# Designing a minibinder for the ribonuclease P protein

A surface rich in lysine and arginine poses an awkward problem. Acidic side chains can pair with those charges, but salt bridges compete with water, and a binder must also fit the nonpolar groups lying among them. The target here, the protein component of ribonuclease P from an Opitutae bacterium, presented such a surface to an 89-residue helical minibinder. Nothing was measured in the lab: every structure and outcome below came from a prediction model.

The target sequence: MRLRKSWEFKSVKKKGVKHMGSNFWLQIAFDNEDKQIPKLGIITSRRFGNAVNRNKSKRLIREIFRKNIKSFPMGSKSVFIPKPKMLLKSFKSIEREILAAVSNTISK

The starting binder: HLSPEEIYEKEKEKLKEKFKDLSKENLEKLLKVFEKLYDLIVKYGLPVEEHLKDMVEDLVDAYPIVKKNPEKTAKHILKDFKIFMGLDQ

Backbone model:
């Protein structure tokens, strides 16, 4: 499930717990009024590189999110901003970091 | 601890060392973007050491990408920093 509307992204930006990862920045918001499955947002600027690199970063994060959706809290909204160095890392390395970041953010 | 200016100069020297293979022009452009980050951090009262070290690490760890397009890559990271911190206008 993906975040689609700008107010959803703004809500996560305002309410979310921030995480500064090695390969990405992450914000996670929990909305107890929303019992839906976890939602994913990905922000890449036009200057991240060419369209191929932007799509590659998005696909990587989406794949990890789908594979590991049970690790994300119900009603959560996670917004990722990939860093350029993420393109140089393996799927498993990024997966490990994402799961650690989510776990750390939930448990505090 | 170190002043904001001392931290900035320390991190700037790390960038110069790591990217000494760049042309003088490209290194200057990279350092100008780094200075813009510092100015934003000071302007908005953000944690200086945390964000300067993060930017240096991002640039250094992405060396093959930065080397091909130093100014453009640094400007990209700066723009995403603004988005993450809510400083985008």

Each step changed the baseline, meaning the best design so far. The starting binder was the first baseline, and the model could not place it reliably on the target.

## Step 1: H76->D

When introduced into the starting binder, H76->D was predicted to impair binding. It put a negative charge on helix 4, a plausible match for a basic target. Neither version had a trustworthy pose, however, so no contact could explain the drop.

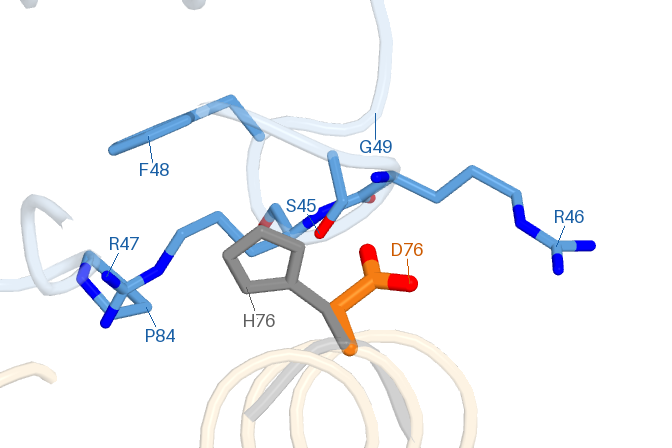
H76->D with target residues S45, R46, R47, F48, G49 and P84; in the close-ups, the old side chain is gray, the new one orange and the target's residues blue. Here and below, any dashes link polar atoms that lie close in one sampled model; the text follows the consensus of the predictions, so the two can differ.

## Step 2: I65->K

With I65->K adopted, the target was expected to be held more weakly. A hydrophobic residue on helix 3 became a positive one, perhaps unwelcome near so many other positive charges. That was only a guess, since the binder's placement remained uncertain.

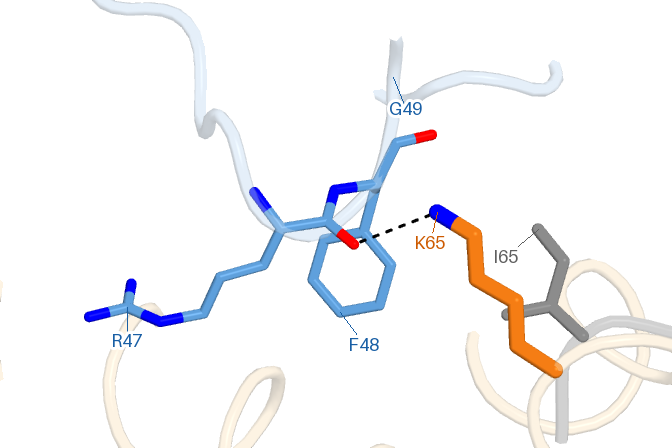
I65->K with target R47, F48 and G49, the old binder laid onto the new pose.

## Step 3: I65->F + H76->F + F84->V

Applying I65->F + H76->F + F84->V made predicted binding go down. Helices 3 and 4 each received a phenyl ring, while position 84 on helix 4 gave one up. No dependable pose emerged, and the three effects could not be separated.

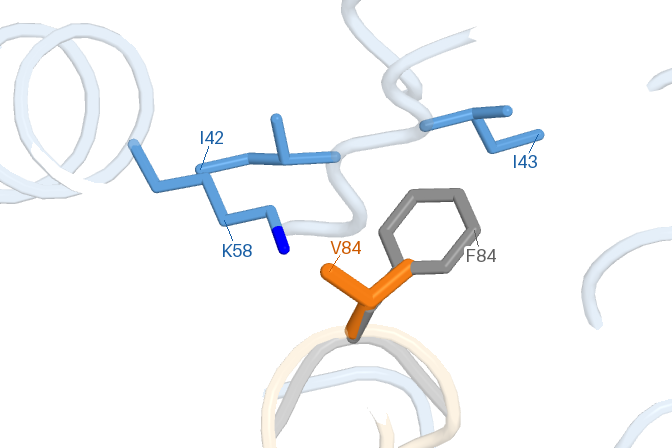
F84->V with target I42, I43 and K58, the old binder laid onto the new pose.

## Step 4: P64->V + D88->F

Given P64->V + D88->F, the binder was predicted to bind worse. Helix 3 lost a proline, and the tail traded an acid for an aromatic ring. The added hydrophobic surface did not settle the binder anywhere, and the starting design remained the baseline.

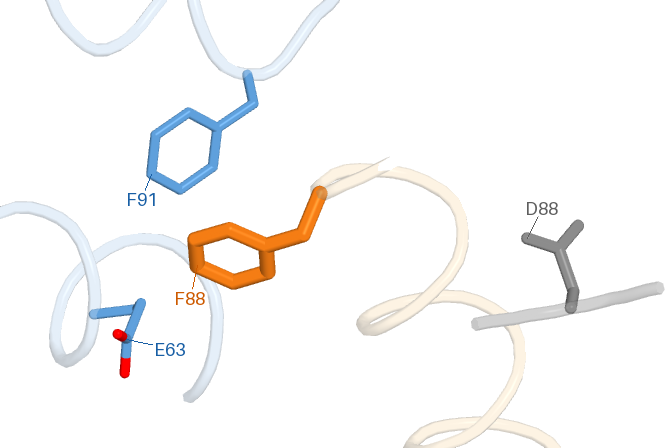
D88->F with target E63 and F91, the old binder laid onto the new pose.

## Step 5: D54->N

With D54->N, the modelled complex seemed more tightly bound, and the variant became the baseline. The binder now had a credible pose, in which N54 on helix 3 rested against target M20 and hydrogen-bonded to target K83.

Asparagine is about the size of aspartate, but it is neutral and can donate hydrogen bonds as well as accept them. It probably paid less to shed water beside the nonpolar methionine. Even on a basic target, removing an acid could evidently help.

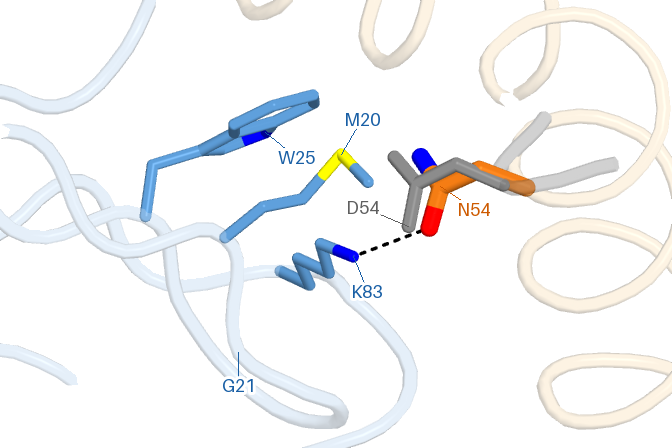
D54->N with target M20, G21, W25 and K83.

## Step 6: L31->V + H76->D

The L31->V + H76->D variant was built from the new baseline and was computed to be the weaker binder. L31 on helix 2 had made no lasting contact with the target, and H76 had only grazed target S45 and P84. Afterward the pose became unreliable. Shortening L31 may have disturbed the binder's own packing, but neither change was isolated here.

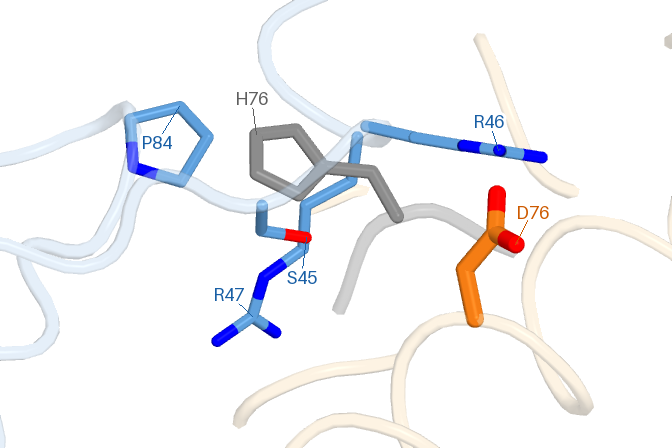
H76->D with target S45, R46, R47 and P84.

## Step 7: D58->S

Introducing D58->S was predicted to impair binding severely. On helix 3, D58 had lain against target K83 and formed salt bridges with both K83 and K85. Serine is shorter and uncharged, and with it the model lost confidence in the pose. This acid, one turn from N54, appeared to be an anchor.

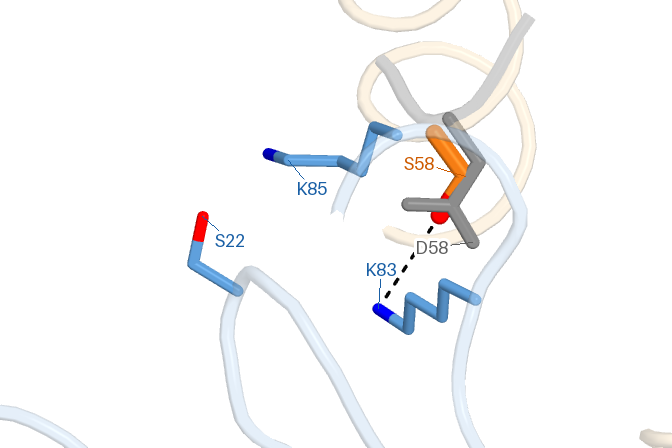
D58->S with target S22, K83 and K85.

## Step 8: F84->Y

Were F84->Y adopted, the model said, the target would be held far more weakly. The binder's F84 had nestled among target K18, W25, Q27 and I81, with its backbone hydrogen-bonded to K18. Tyrosine adds only a hydroxyl, yet no reliable pose survived. The likely reason was that this largely nonpolar patch had no room or no partner for a polar tip.

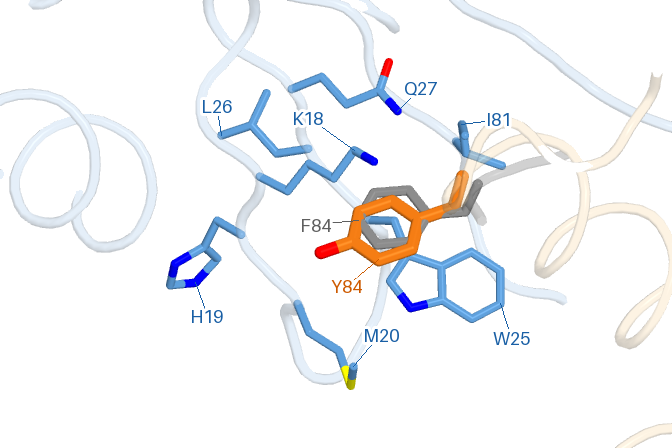
F84->Y with target K18, H19, M20, W25, L26, Q27 and I81.

## Step 9: I65->F + H76->A + G86->M

When I65->F + H76->A + G86->M was applied, computed binding fell sharply. I65 had sat against target P84 and L88, H76 had brushed target S45 and P84, and G86 in the tail had just reached target K13. The variant could not be placed with confidence. Crowding at 65 or lost backbone freedom at 86 were both possible causes.

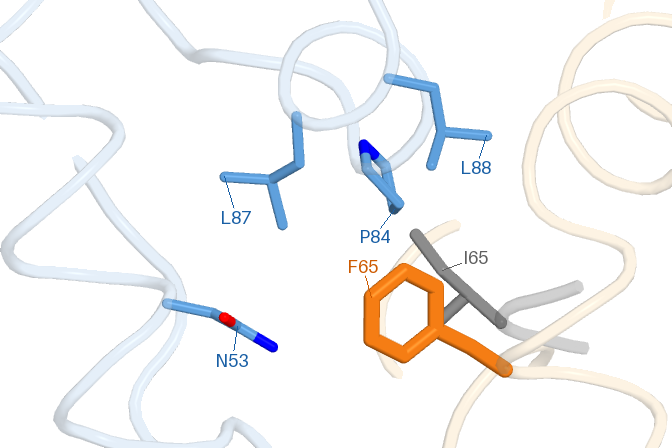
I65->F with target N53, P84, L87 and L88, the variant laid onto the earlier design's pose.

## Step 10: L46->E + H51->Y

Given L46->E + H51->Y, the binder was expected to bind far better, and both changes entered the baseline. On helix 3, H51 had only skimmed target M20, whereas Y51 packed against it. In the preceding loop, L46 had made no steady target contact, while E46 lightly touched target K18.

The pose also shifted. The binder's N54 gained hydrogen bonds to target W25 and to the backbones of M20 and G21. Meanwhile, binder A62, I77 and D80 lost their packing against target K85, P84 and I81, respectively. A larger aromatic ring suits methionine and an acid suits a nearby lysine, so either change, or both, could have driven the gain.

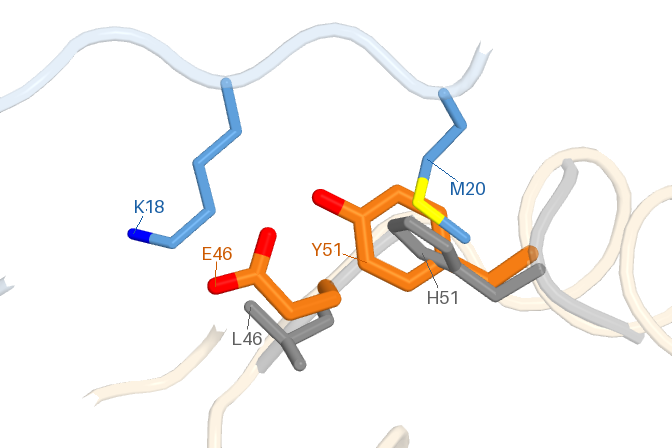
H51->Y and L46->E with target K18 and M20, the old binder laid onto the new pose.

## Step 11: E46->K + I77->L + F81->Y

With E46->K + I77->L + F81->Y, the predicted complex seemed much more loosely bound. Reversing the charge at 46 ended its light touch on target K18. On helix 4, position 77 moved from target R47 to F48, and Y81 reached target M20 as well as the W25 that F81 had contacted.

On helix 3, E57 gained a hydrogen bond to target S22, but N54 lost its bond to the M20 backbone, and M55 and D58 no longer packed against target W25 and K83. The new contacts apparently failed to repay these losses, though no single change could be blamed.

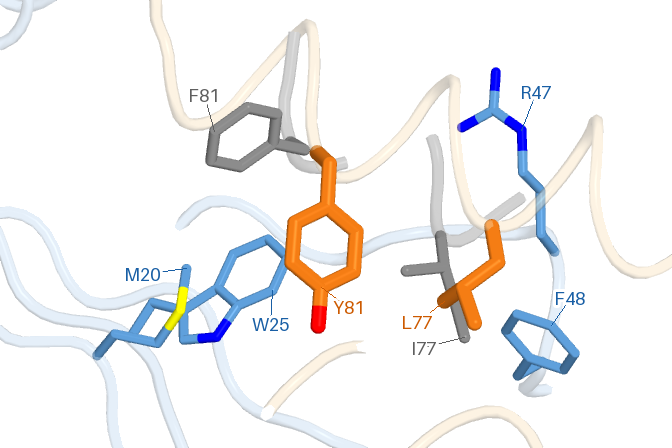
F81->Y and I77->L with target M20, W25, R47 and F48.

## Step 12: K79->R

The K79->R variant came out as much the weaker binder in the prediction. K79 on helix 4 already sat close to target R46, a like charge, and arginine preserved that repulsion. With the contacts essentially the same, the size of the drop went unexplained.

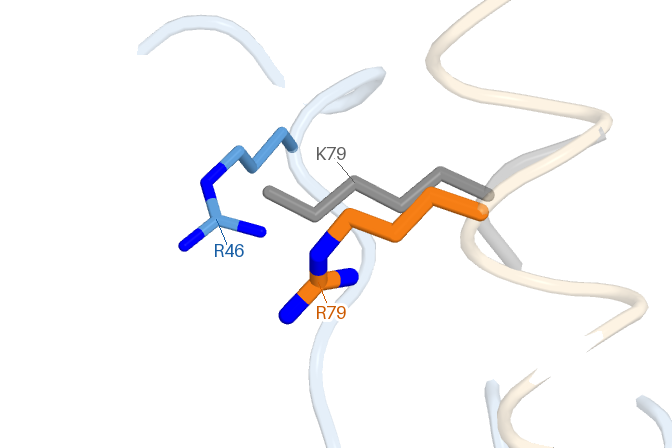
K79->R with target R46.

## Step 13: V33->I + I41->T + H76->D

Introduced together, V33->I + I41->T + H76->D were predicted to improve binding, and all three were carried forward. Positions 33 and 41 on helix 2 made no steady target contact before or after. H76 had leaned on target R46, while D76 lay at the edge of contact with both R46 and R47. The binder's F81 also gained packing against target M20.

An acid near two arginines made electrostatic sense, but H76->D had been in the unsuccessful variants of steps 1 and 6. Any benefit may have depended on the pose reached in step 10, or the gain may have come from helix 2.

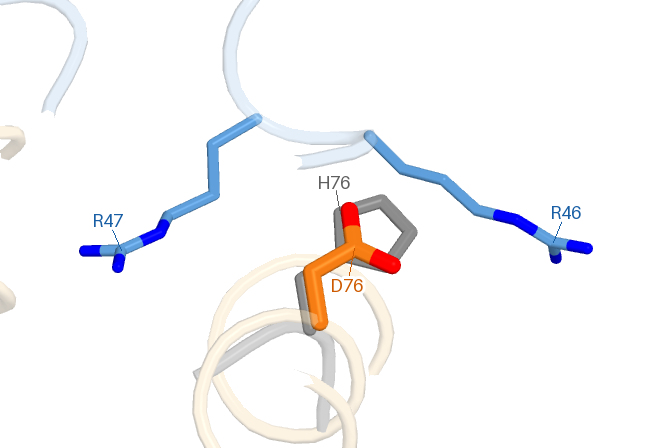
H76->D with target R46 and R47.

## Step 14: K79->R

If K79->R were adopted on this baseline, the target was expected to be held more weakly. R79 now pressed against target R46 as well as sharing its charge. The predicted loss was milder than in step 12, but closer contact between two positive groups brought no evident reward.

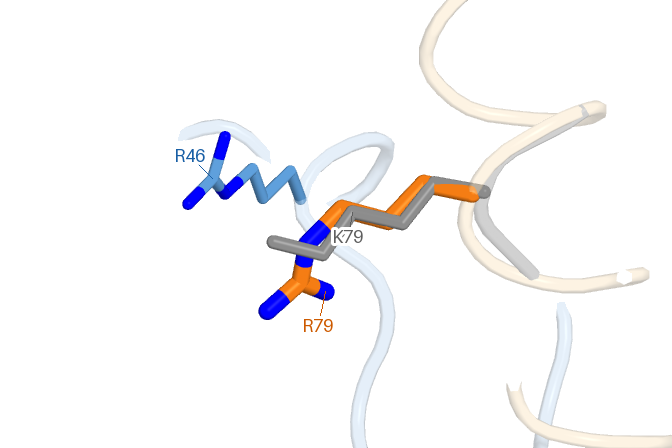
K79->R on the updated baseline, with target R46.

## Step 15: E11->N + I65->L + K79->R

Applying E11->N + I65->L + K79->R sent modelled binding steeply down. Neither position 11 on helix 1 nor position 65 held a target contact in either form, and R79 again lay against target R46.

Binder E50 and D61 gained packing on target M20 and K85, respectively, and the F84 backbone gained a hydrogen bond to target K18. However, N54 lost its hydrogen bonds to target G21, W25 and K83, which plausibly mattered more.

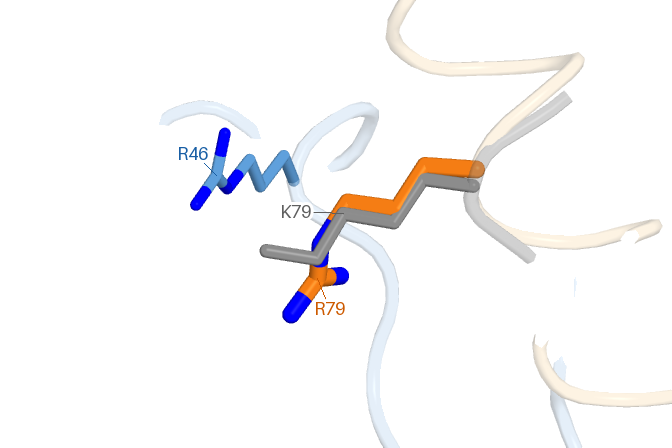
K79->R, from the triple variant, with target R46.

## Step 16: I65->L + K79->R

Given only I65->L + K79->R, the binder was predicted to bind worse than the baseline. Position 65 stayed off the target, and R79 still met target R46. The E50 and F84 gains recurred, but N54 lost its bond to the target's G21 backbone, and binder M55 and M85 slipped off target W25 and K18.

The drop was smaller than in step 15, suggesting that E11->N had added a cost there, perhaps by removing negative charge.

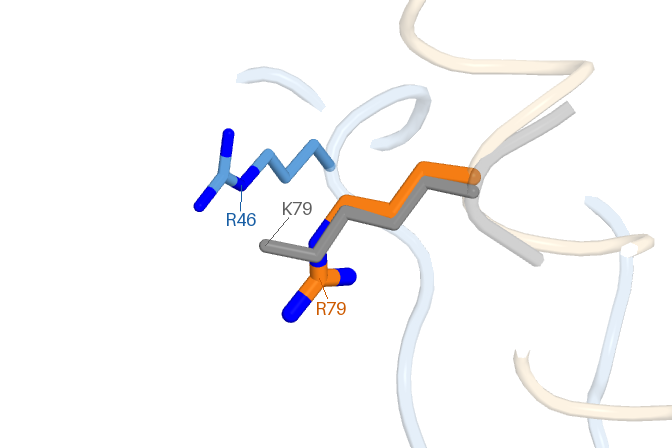
K79->R, from the double variant, with target R46.

## What this target wants from a binder

The best design was the baseline from step 13, carrying V33->I + I41->T + L46->E + H51->Y + D54->N + H76->D. It had a confidently modelled interface and was predicted to bind far better than the start.

Its sequence: HLSPEEIYEKEKEKLKEKFKDLSKENLEKLLKIFEKLYDLTVKYGEPVEEYLKNMVEDLVDAYPIVKKNPEKTAKDILKDFKIFMGLDQ

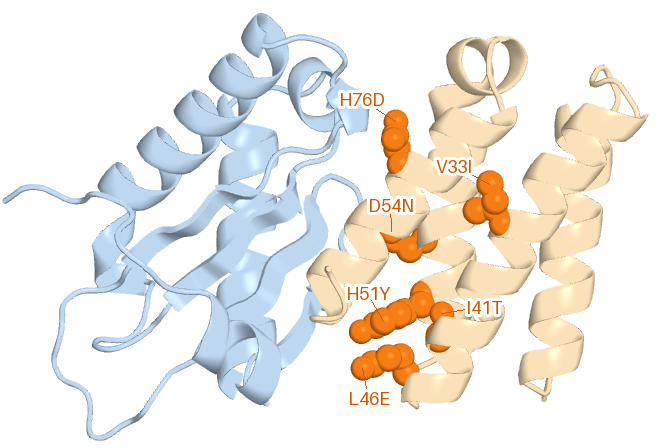
The whole final complex, with the target pale blue, the binder pale orange and the side chains that differ from the start as orange spheres.

The predictions favored a nonpolar center built from helices 3 and 4. The binder's Y51, M55 and F81 covered the target's M20 and W25, while I83 met target I43 and M85 met target K18. Binder F84 lay among target K18, M20, W25, L26, Q27 and I81, and fared much better as phenylalanine than as tyrosine. Position 54 favored a neutral amide, able to sit beside target M20 while hydrogen-bonding to G21, W25 and K83.

Around that center, the models favored acids facing the target's bases. Binder D58 paired with target R47 and K83, E57 and D61 with K85, D80 with R47, and D88 with K13. Of these, only D58 was tested alone.

The predictions argued against removing that acid, adding a hydroxyl at 84, placing arginine at 79 beside target R46, or disturbing the hydrogen bonds of N54. Negative charge appeared most useful where it had a partner, and a neutral side chain was preferred where the binder met the target's methionine.